# Fitting a nanobody to a bacterial transcriptional regulator

How do you cover a surface that mixes oily side chains with charged ones? This site, on a transcriptional regulator protein from Gammaproteobacteria, sets aliphatic and aromatic residues beside arginines and carboxylates, and burying a charge without a partner costs energy.

Target: MIDSGHVQADAALARRLELPEGAEVYRIRRLRFIDGRAVLYCEHYLNPAYFAGILDADLTQSLTALYAERYGIRYGRVRFDMLPTLLPQEAATMLKVTYGSPSLFITRVNRDQHDRVIDCDLEYWRYDALHIDVEAVANDEG

Starting nanobody: QVQLQESGGGLVQPGGSLRLSCAASGTIDYDDPLGWYRQAPGKERELVASILPFGITIYAESVEGRFTISRDNVKNTLYLQMNSLKPEDTAMYYCRDIFGNSWGQGTQVTVSS

The predicted pose of the binder on its target:
């Protein structure tokens, strides 16, 4: 858990969340580890209409569990976009790598069980922490 | 509150194959890596393979090319296909929800002639 608060959505984020540009949204920032090594920097952008009061909750817990237990929200349809990118300065700092280091950038737009867009996640995965299979299934090459 | 239950271990000859299964129950964060770890007698537990959201995988160097991790989202089950098994692969194998820090009970794999 890094921090949480309110931000205004830029054009791209607003489009992903289906909100007007400049709309106020919640932002939750987390750093995730595998065996003590930071591998993922996340920015979670939540539509406040569905998550009133969430910034007062314990945000170190499973967000998926928190959504279900407190708000009755379960993920339904999810859209992913993945592209190789250079880490922006803040993400590189959090992951303890050089600014501009290669990463896998994943944008995730989540809909709930009623097909409403509820949040958008920006994920910056360390380049050297990933192995990608084209069919989304790992194959033994050996 | 994820609960993990492994199965599929056993005795196999060198060069043989086994498929381990891990049934997951409860809520898993979509961005939680699931993984297989192993612990041989007298050694520390080590990561064997993990699978991230979208089928992104990580393998230990010692098993790359021989083991395949996969996930069935309908059954909420994690698999480890182990081919070309060697005596060095003998260990207790554990399933883990890595970000949630939950472990299964383990399943024994023994590779001997």

Every structure and binding effect here is computed, not measured. Numbering runs sequentially along each chain, rather than by an antibody scheme. Mutations are always in the binder, and each variant is compared with the incumbent, the best design so far.

## I56→N + T57→Q + F99→N

What happens when amides enter CDR2 and CDR3?

Prediction: They are expected to hurt greatly, and no reliable pose emerges. F99 had rested against target R32, F33, V39, L40 and W125, and I56 against target I132. Lost hydrophobic packing is a plausible cause, though no mutation is isolated.

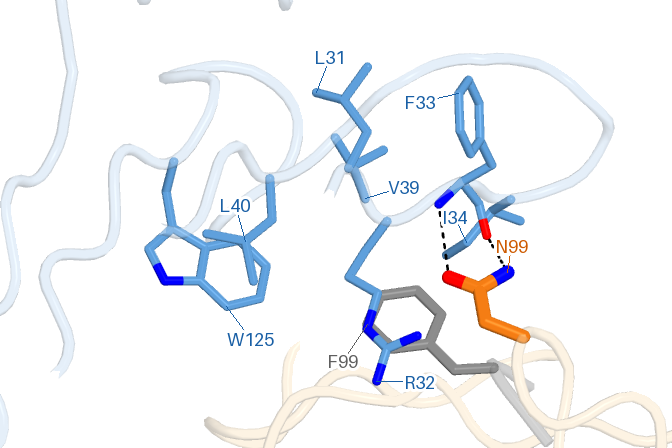
F99→N near target R32, F33 and W125, with the old side chain gray, the new one orange and the target blue. Here and below, any dashes link polar atoms that lie close in one sampled model; the description keeps to bonds found in a majority of the models.

## D29→L

Does it matter if this CDR1 aspartate turns hydrophobic?

Prediction: The mutation is predicted to be deleterious, leaving the pose uncertain. D29 only grazes target S62, L63 and T64, so its contacts offer little explanation.

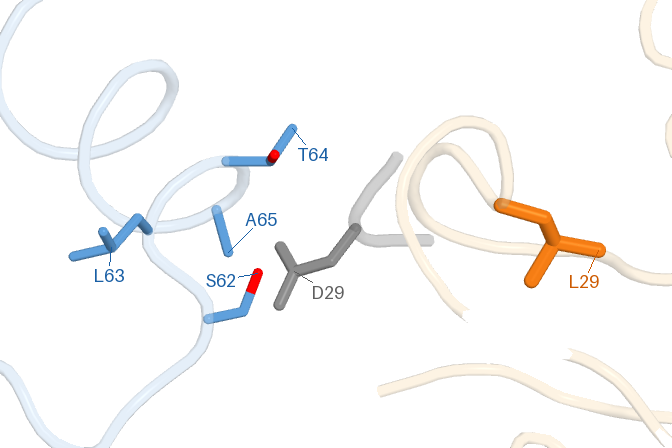
D29→L, overlaid on the earlier pose, beside target S62, L63 and T64.

## I58→L

What does moving a methyl branch in CDR2 do?

Prediction: It is predicted to be neutral. Isoleucine brushes target A129, and leucine brushes A129 and L130, probably too lightly to matter. The incumbent stays.

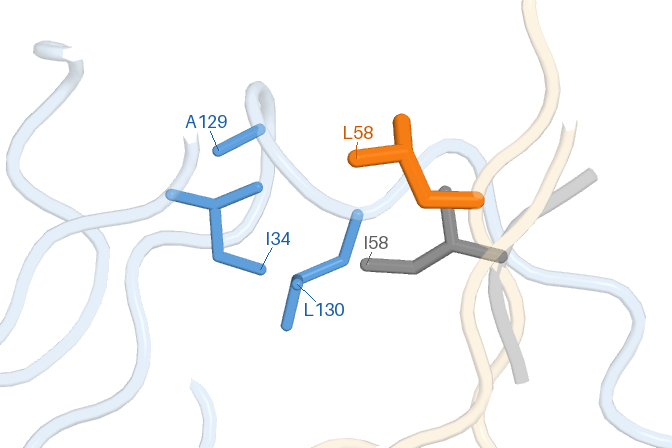
I58→L near target A129 and L130.

## D29→N + T57→V

What about keeping two shapes while changing their chemistry?

Prediction: The pair is computed to be unfavorable, with no dependable pose. Both original residues barely meet the target, T57 at target L130 and H131. D29's charge may matter, but valine could share the blame.

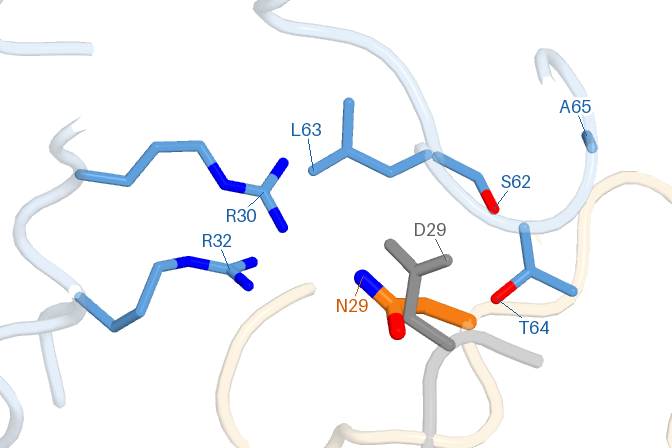
D29→N near target R30, R32 and T64.

## Y30→M + I56→V

How do a flexible chain in CDR1 and a shorter one in CDR2 fare?

Prediction: Together they are predicted to diminish binding, and the pose is unresolved. Y30 had packed against target Y75 and R108 and hydrogen-bonded to D121. Methionine lacks the ring and hydroxyl, while valine may fall short of target I132.

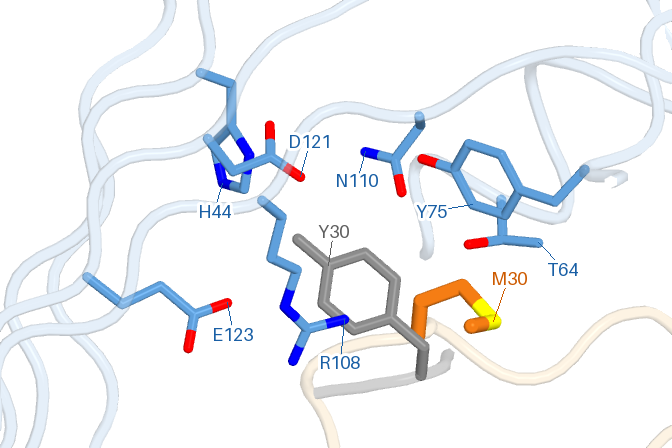
Y30→M near target Y75, R108 and D121.

## Y30→F + I58→L + F99→W

And if one aromatic replaces another, alongside the leucine?

Prediction: This combination is predicted to be harmless, but no improvement, so it is dropped. The pose shifts: F30 meets target F80 and R108, L58 meets target L130, and W99 hydrogen-bonds to the target's F33 backbone. Binder contacts with target T64 and D35 are lost, perhaps offsetting the gains.

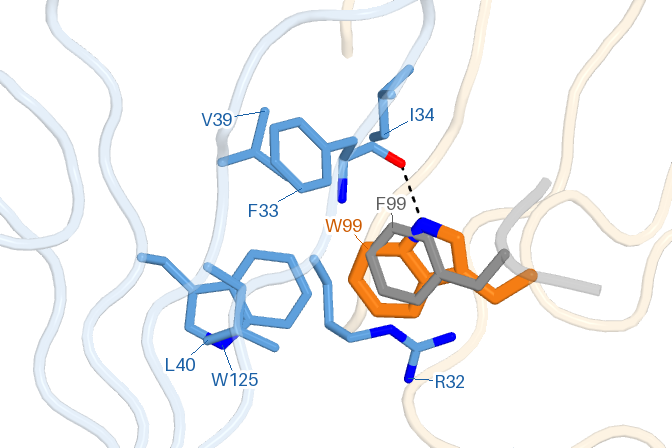
F99→W near target R32, F33 and W125.

## I98→F

What does another ring in CDR3 bring?

Prediction: It is expected to help, and this variant becomes the incumbent. Position 98 still touches target I34, which binder F99 now reaches too. Binder P53 gains target W125, while framework Y37 loses target D35. The added nonpolar packing may outweigh that loss.

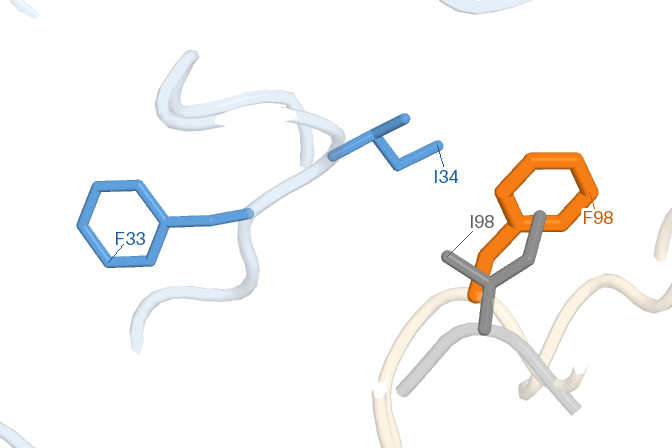
I98→F beside target F33 and I34.

## T27→I + D31→P + P33→I

Suppose CDR1 becomes more hydrophobic and its proline moves?

Prediction: The trio is predicted to boost binding and is carried forward. D31 had sat near the like-charged target E123; proline instead packs against target L40, C42, E123 and W125. I27 adds target A65, I33 adds target L130, and binder Y30 gains backbone hydrogen bonds to target R30 and T64. Relieved repulsion probably contributes, though credit cannot be divided.

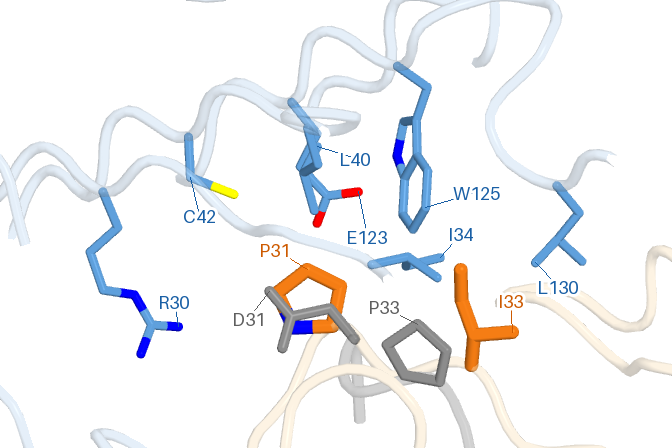
D31→P and P33→I near target L40, E123, W125 and L130.

## P53→D + F54→V

What follows when CDR2 gains a charge and sheds a ring?

Prediction: The exchange is computed to be favorable, giving a new incumbent. D53 trades proline's contact with target W125 for a salt bridge to target R108, and binder L52 takes up W125. V54 keeps only target F80, where phenylalanine also reached M82, I106 and R108. Pairing the arginine may repay the lost packing.

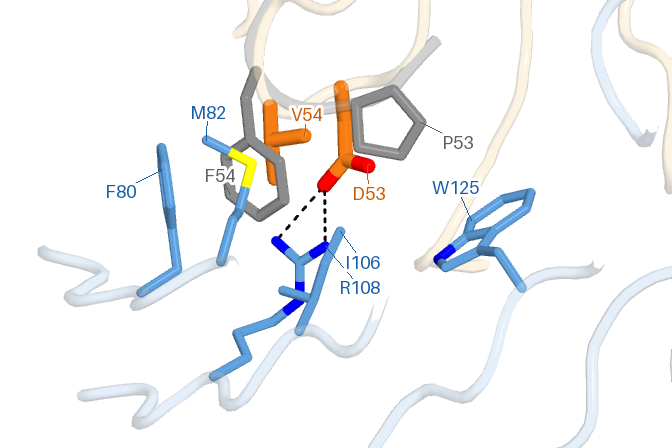
P53→D and F54→V near target F80, R108 and W125.

## I27→T + I28→T + F98→W

How about two threonines and a larger ring?

Prediction: These are predicted to be very harmful. Position 27 loses target A65, and binder D29 loses its hydrogen bonds to target T64. Position 28 still skims T64, and W98 still touches target I34. A loosened CDR1 may be responsible.

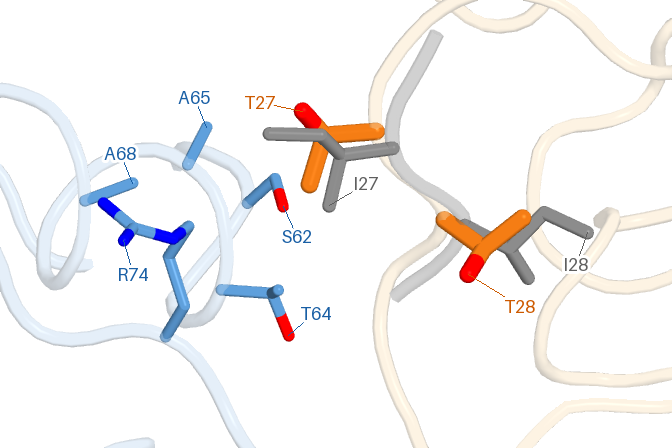
I27→T and I28→T near target T64 and A65.

## F98→L

Is position 98 sensitive to losing its ring?

Prediction: Leucine is predicted to be beneficial and joins the incumbent. It keeps target I34, which binder I33 now touches in place of W125, and binder I56 gains target L104. Leucine may let its neighbours settle, but the contacts do not clearly explain the preference.

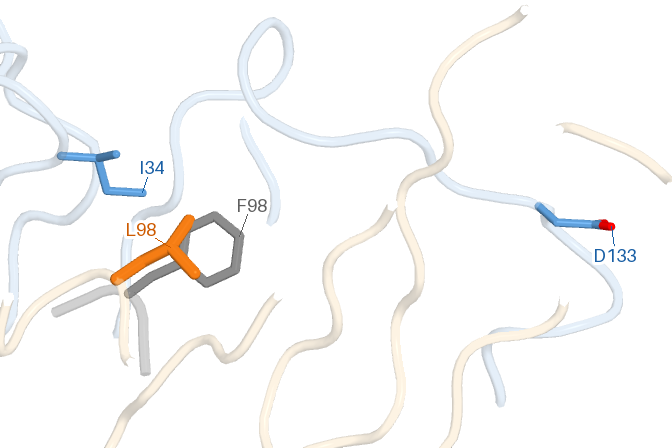
F98→L beside target I34.

## P31→D + V54→I

What if aspartate returns to 31 while position 54 grows?

Prediction: This is expected to hurt badly. D31 forms salt bridges with target R30 and R32, but binder D29 loses its own to those arginines. Proline's packing disappears, and negative charge again approaches target E123. I54 swaps target M82 for I106. The new bridges seem merely to replace existing ones, at a price.

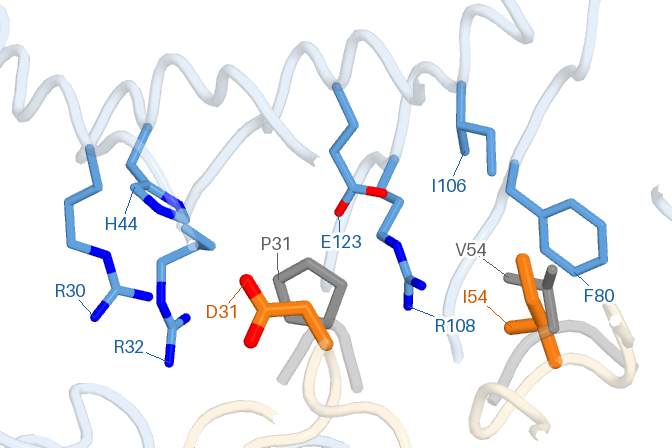
P31→D and V54→I near target R30, R32, F80 and E123.

## I27→L + Y30→D + L52→G

What comes of combining an isomer, an acid and a glycine?

Prediction: The result is computed to be strongly unfavorable. L27 and D30 keep their predecessors' partners, but G52 loses target W125, and binder I56 and I58 lose target L104 and H131. CDR2 may have lost its support, although aspartate against target Y75 could also be costly.

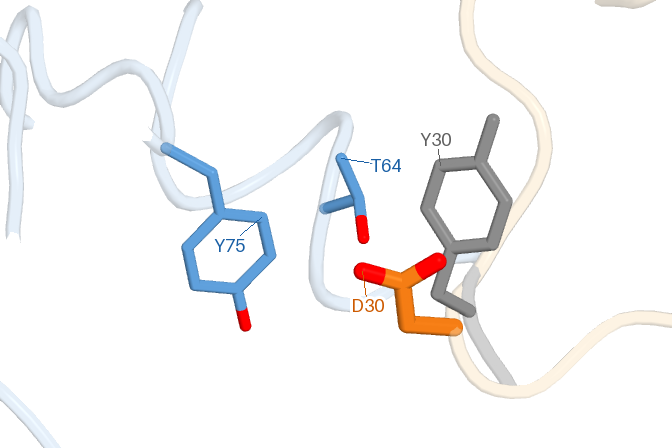
Y30→D near target T64 and Y75.

## D29→S + F99→L

How do smaller residues serve at these positions?

Prediction: They are predicted to diminish binding sharply. In the incumbent, D29 bridges to target R30 and R32 and hydrogen-bonds to L63 and T64; serine holds no lasting contact. L99 retains target R32 and I34 but gives up F33, V39, L40 and W125. Either loss could be serious.

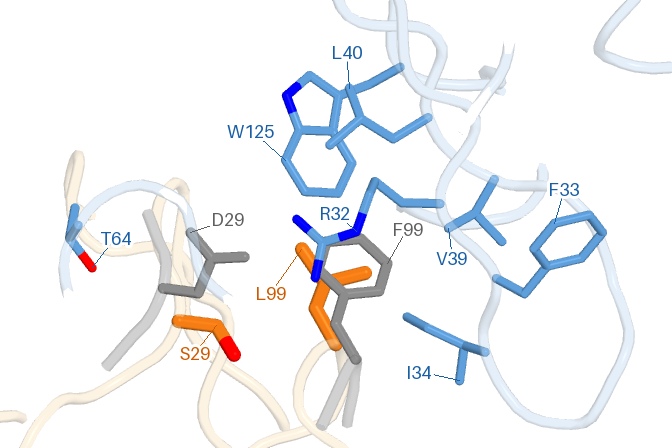
D29→S and F99→L near target R32, T64 and W125.

## I27→W + D29→R

Consider a bulky ring with a charge reversal: which way does it go?

Prediction: The variant is predicted to be deleterious. W27 leaves target T64, keeps A65, reaches A68 and hydrogen-bonds to E69. R29 forfeits aspartate's network and faces the positive target R32, and binder Y30 loses its backbone hydrogen bonds. Repulsion probably contributes.

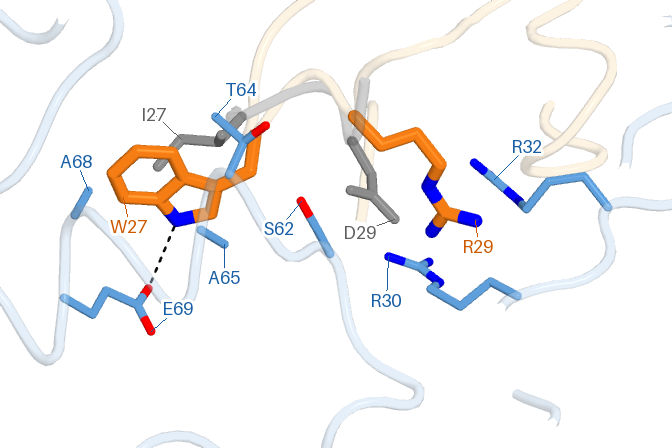
I27→W and D29→R near target R32, A68 and E69.

## P31→F + I56→L

What happens with phenylalanine for proline, and leucine at 56?

Prediction: The pair is predicted to be severely harmful. F31 leaves target L40, C42 and E123 for H44, R108 and D121, while binder D29 and Y30 lose hydrogen bonds involving the backbone. L56 only grazes target L104. The large ring may distort CDR1.

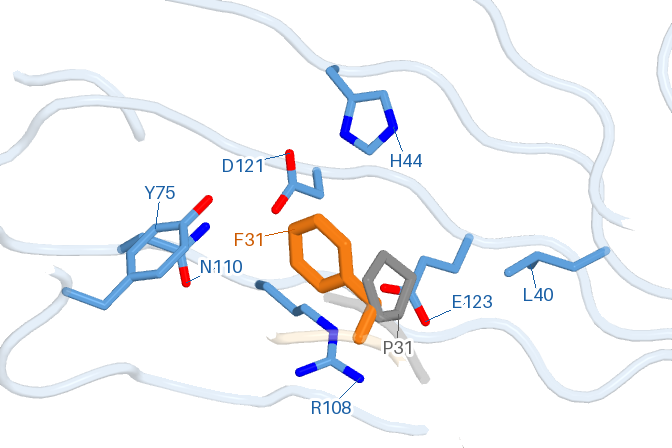
P31→F near target L40, H44, R108 and D121.

## What does this target want?

The best design carries T27→I + D31→P + P33→I + P53→D + F54→V + I98→L. It is predicted to bind far better than the start, with a confidently modelled interface.

Final nanobody: QVQLQESGGGLVQPGGSLRLSCAASGIIDYPDILGWYRQAPGKERELVASILDVGITIYAESVEGRFTISRDNVKNTLYLQMNSLKPEDTAMYYCRDLFGNSWGQGTQVTVSS

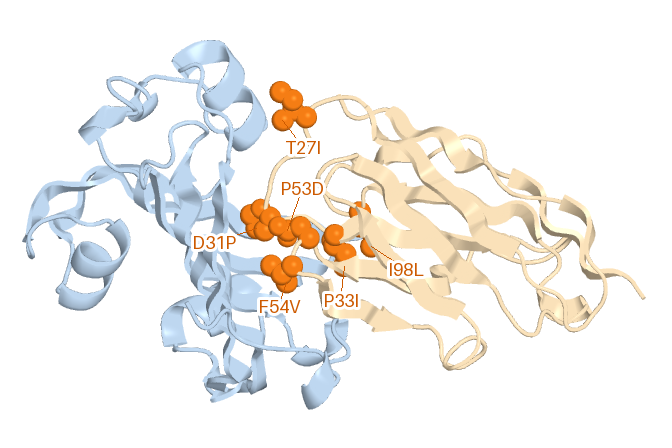
The final complex, with the target pale blue, the binder pale orange and mutated side chains as orange spheres.

The predictions favor acids placed where the target offers a partner: binder D29 at target R30 and R32, and D53 at target R108. Binder R96 likewise pairs with target D35.

Around these, they favor fitted hydrophobic residues. Binder I27 covers target T64 and A65, P31 sits on target L40 and C42, and I33 and L98 share target I34. In CDR2, L52 meets target W125, V54 meets target F80 and M82, and I56 meets target L104. Binder positions 30 and 99 appear to suit aromatics, with F99 spanning target R32 to W125.

They discourage replacing D29, placing an acid or a large ring at 31, and stripping the side chain from 52 or the ring from 99. Most of these lessons come from combined mutations, so they remain inferences.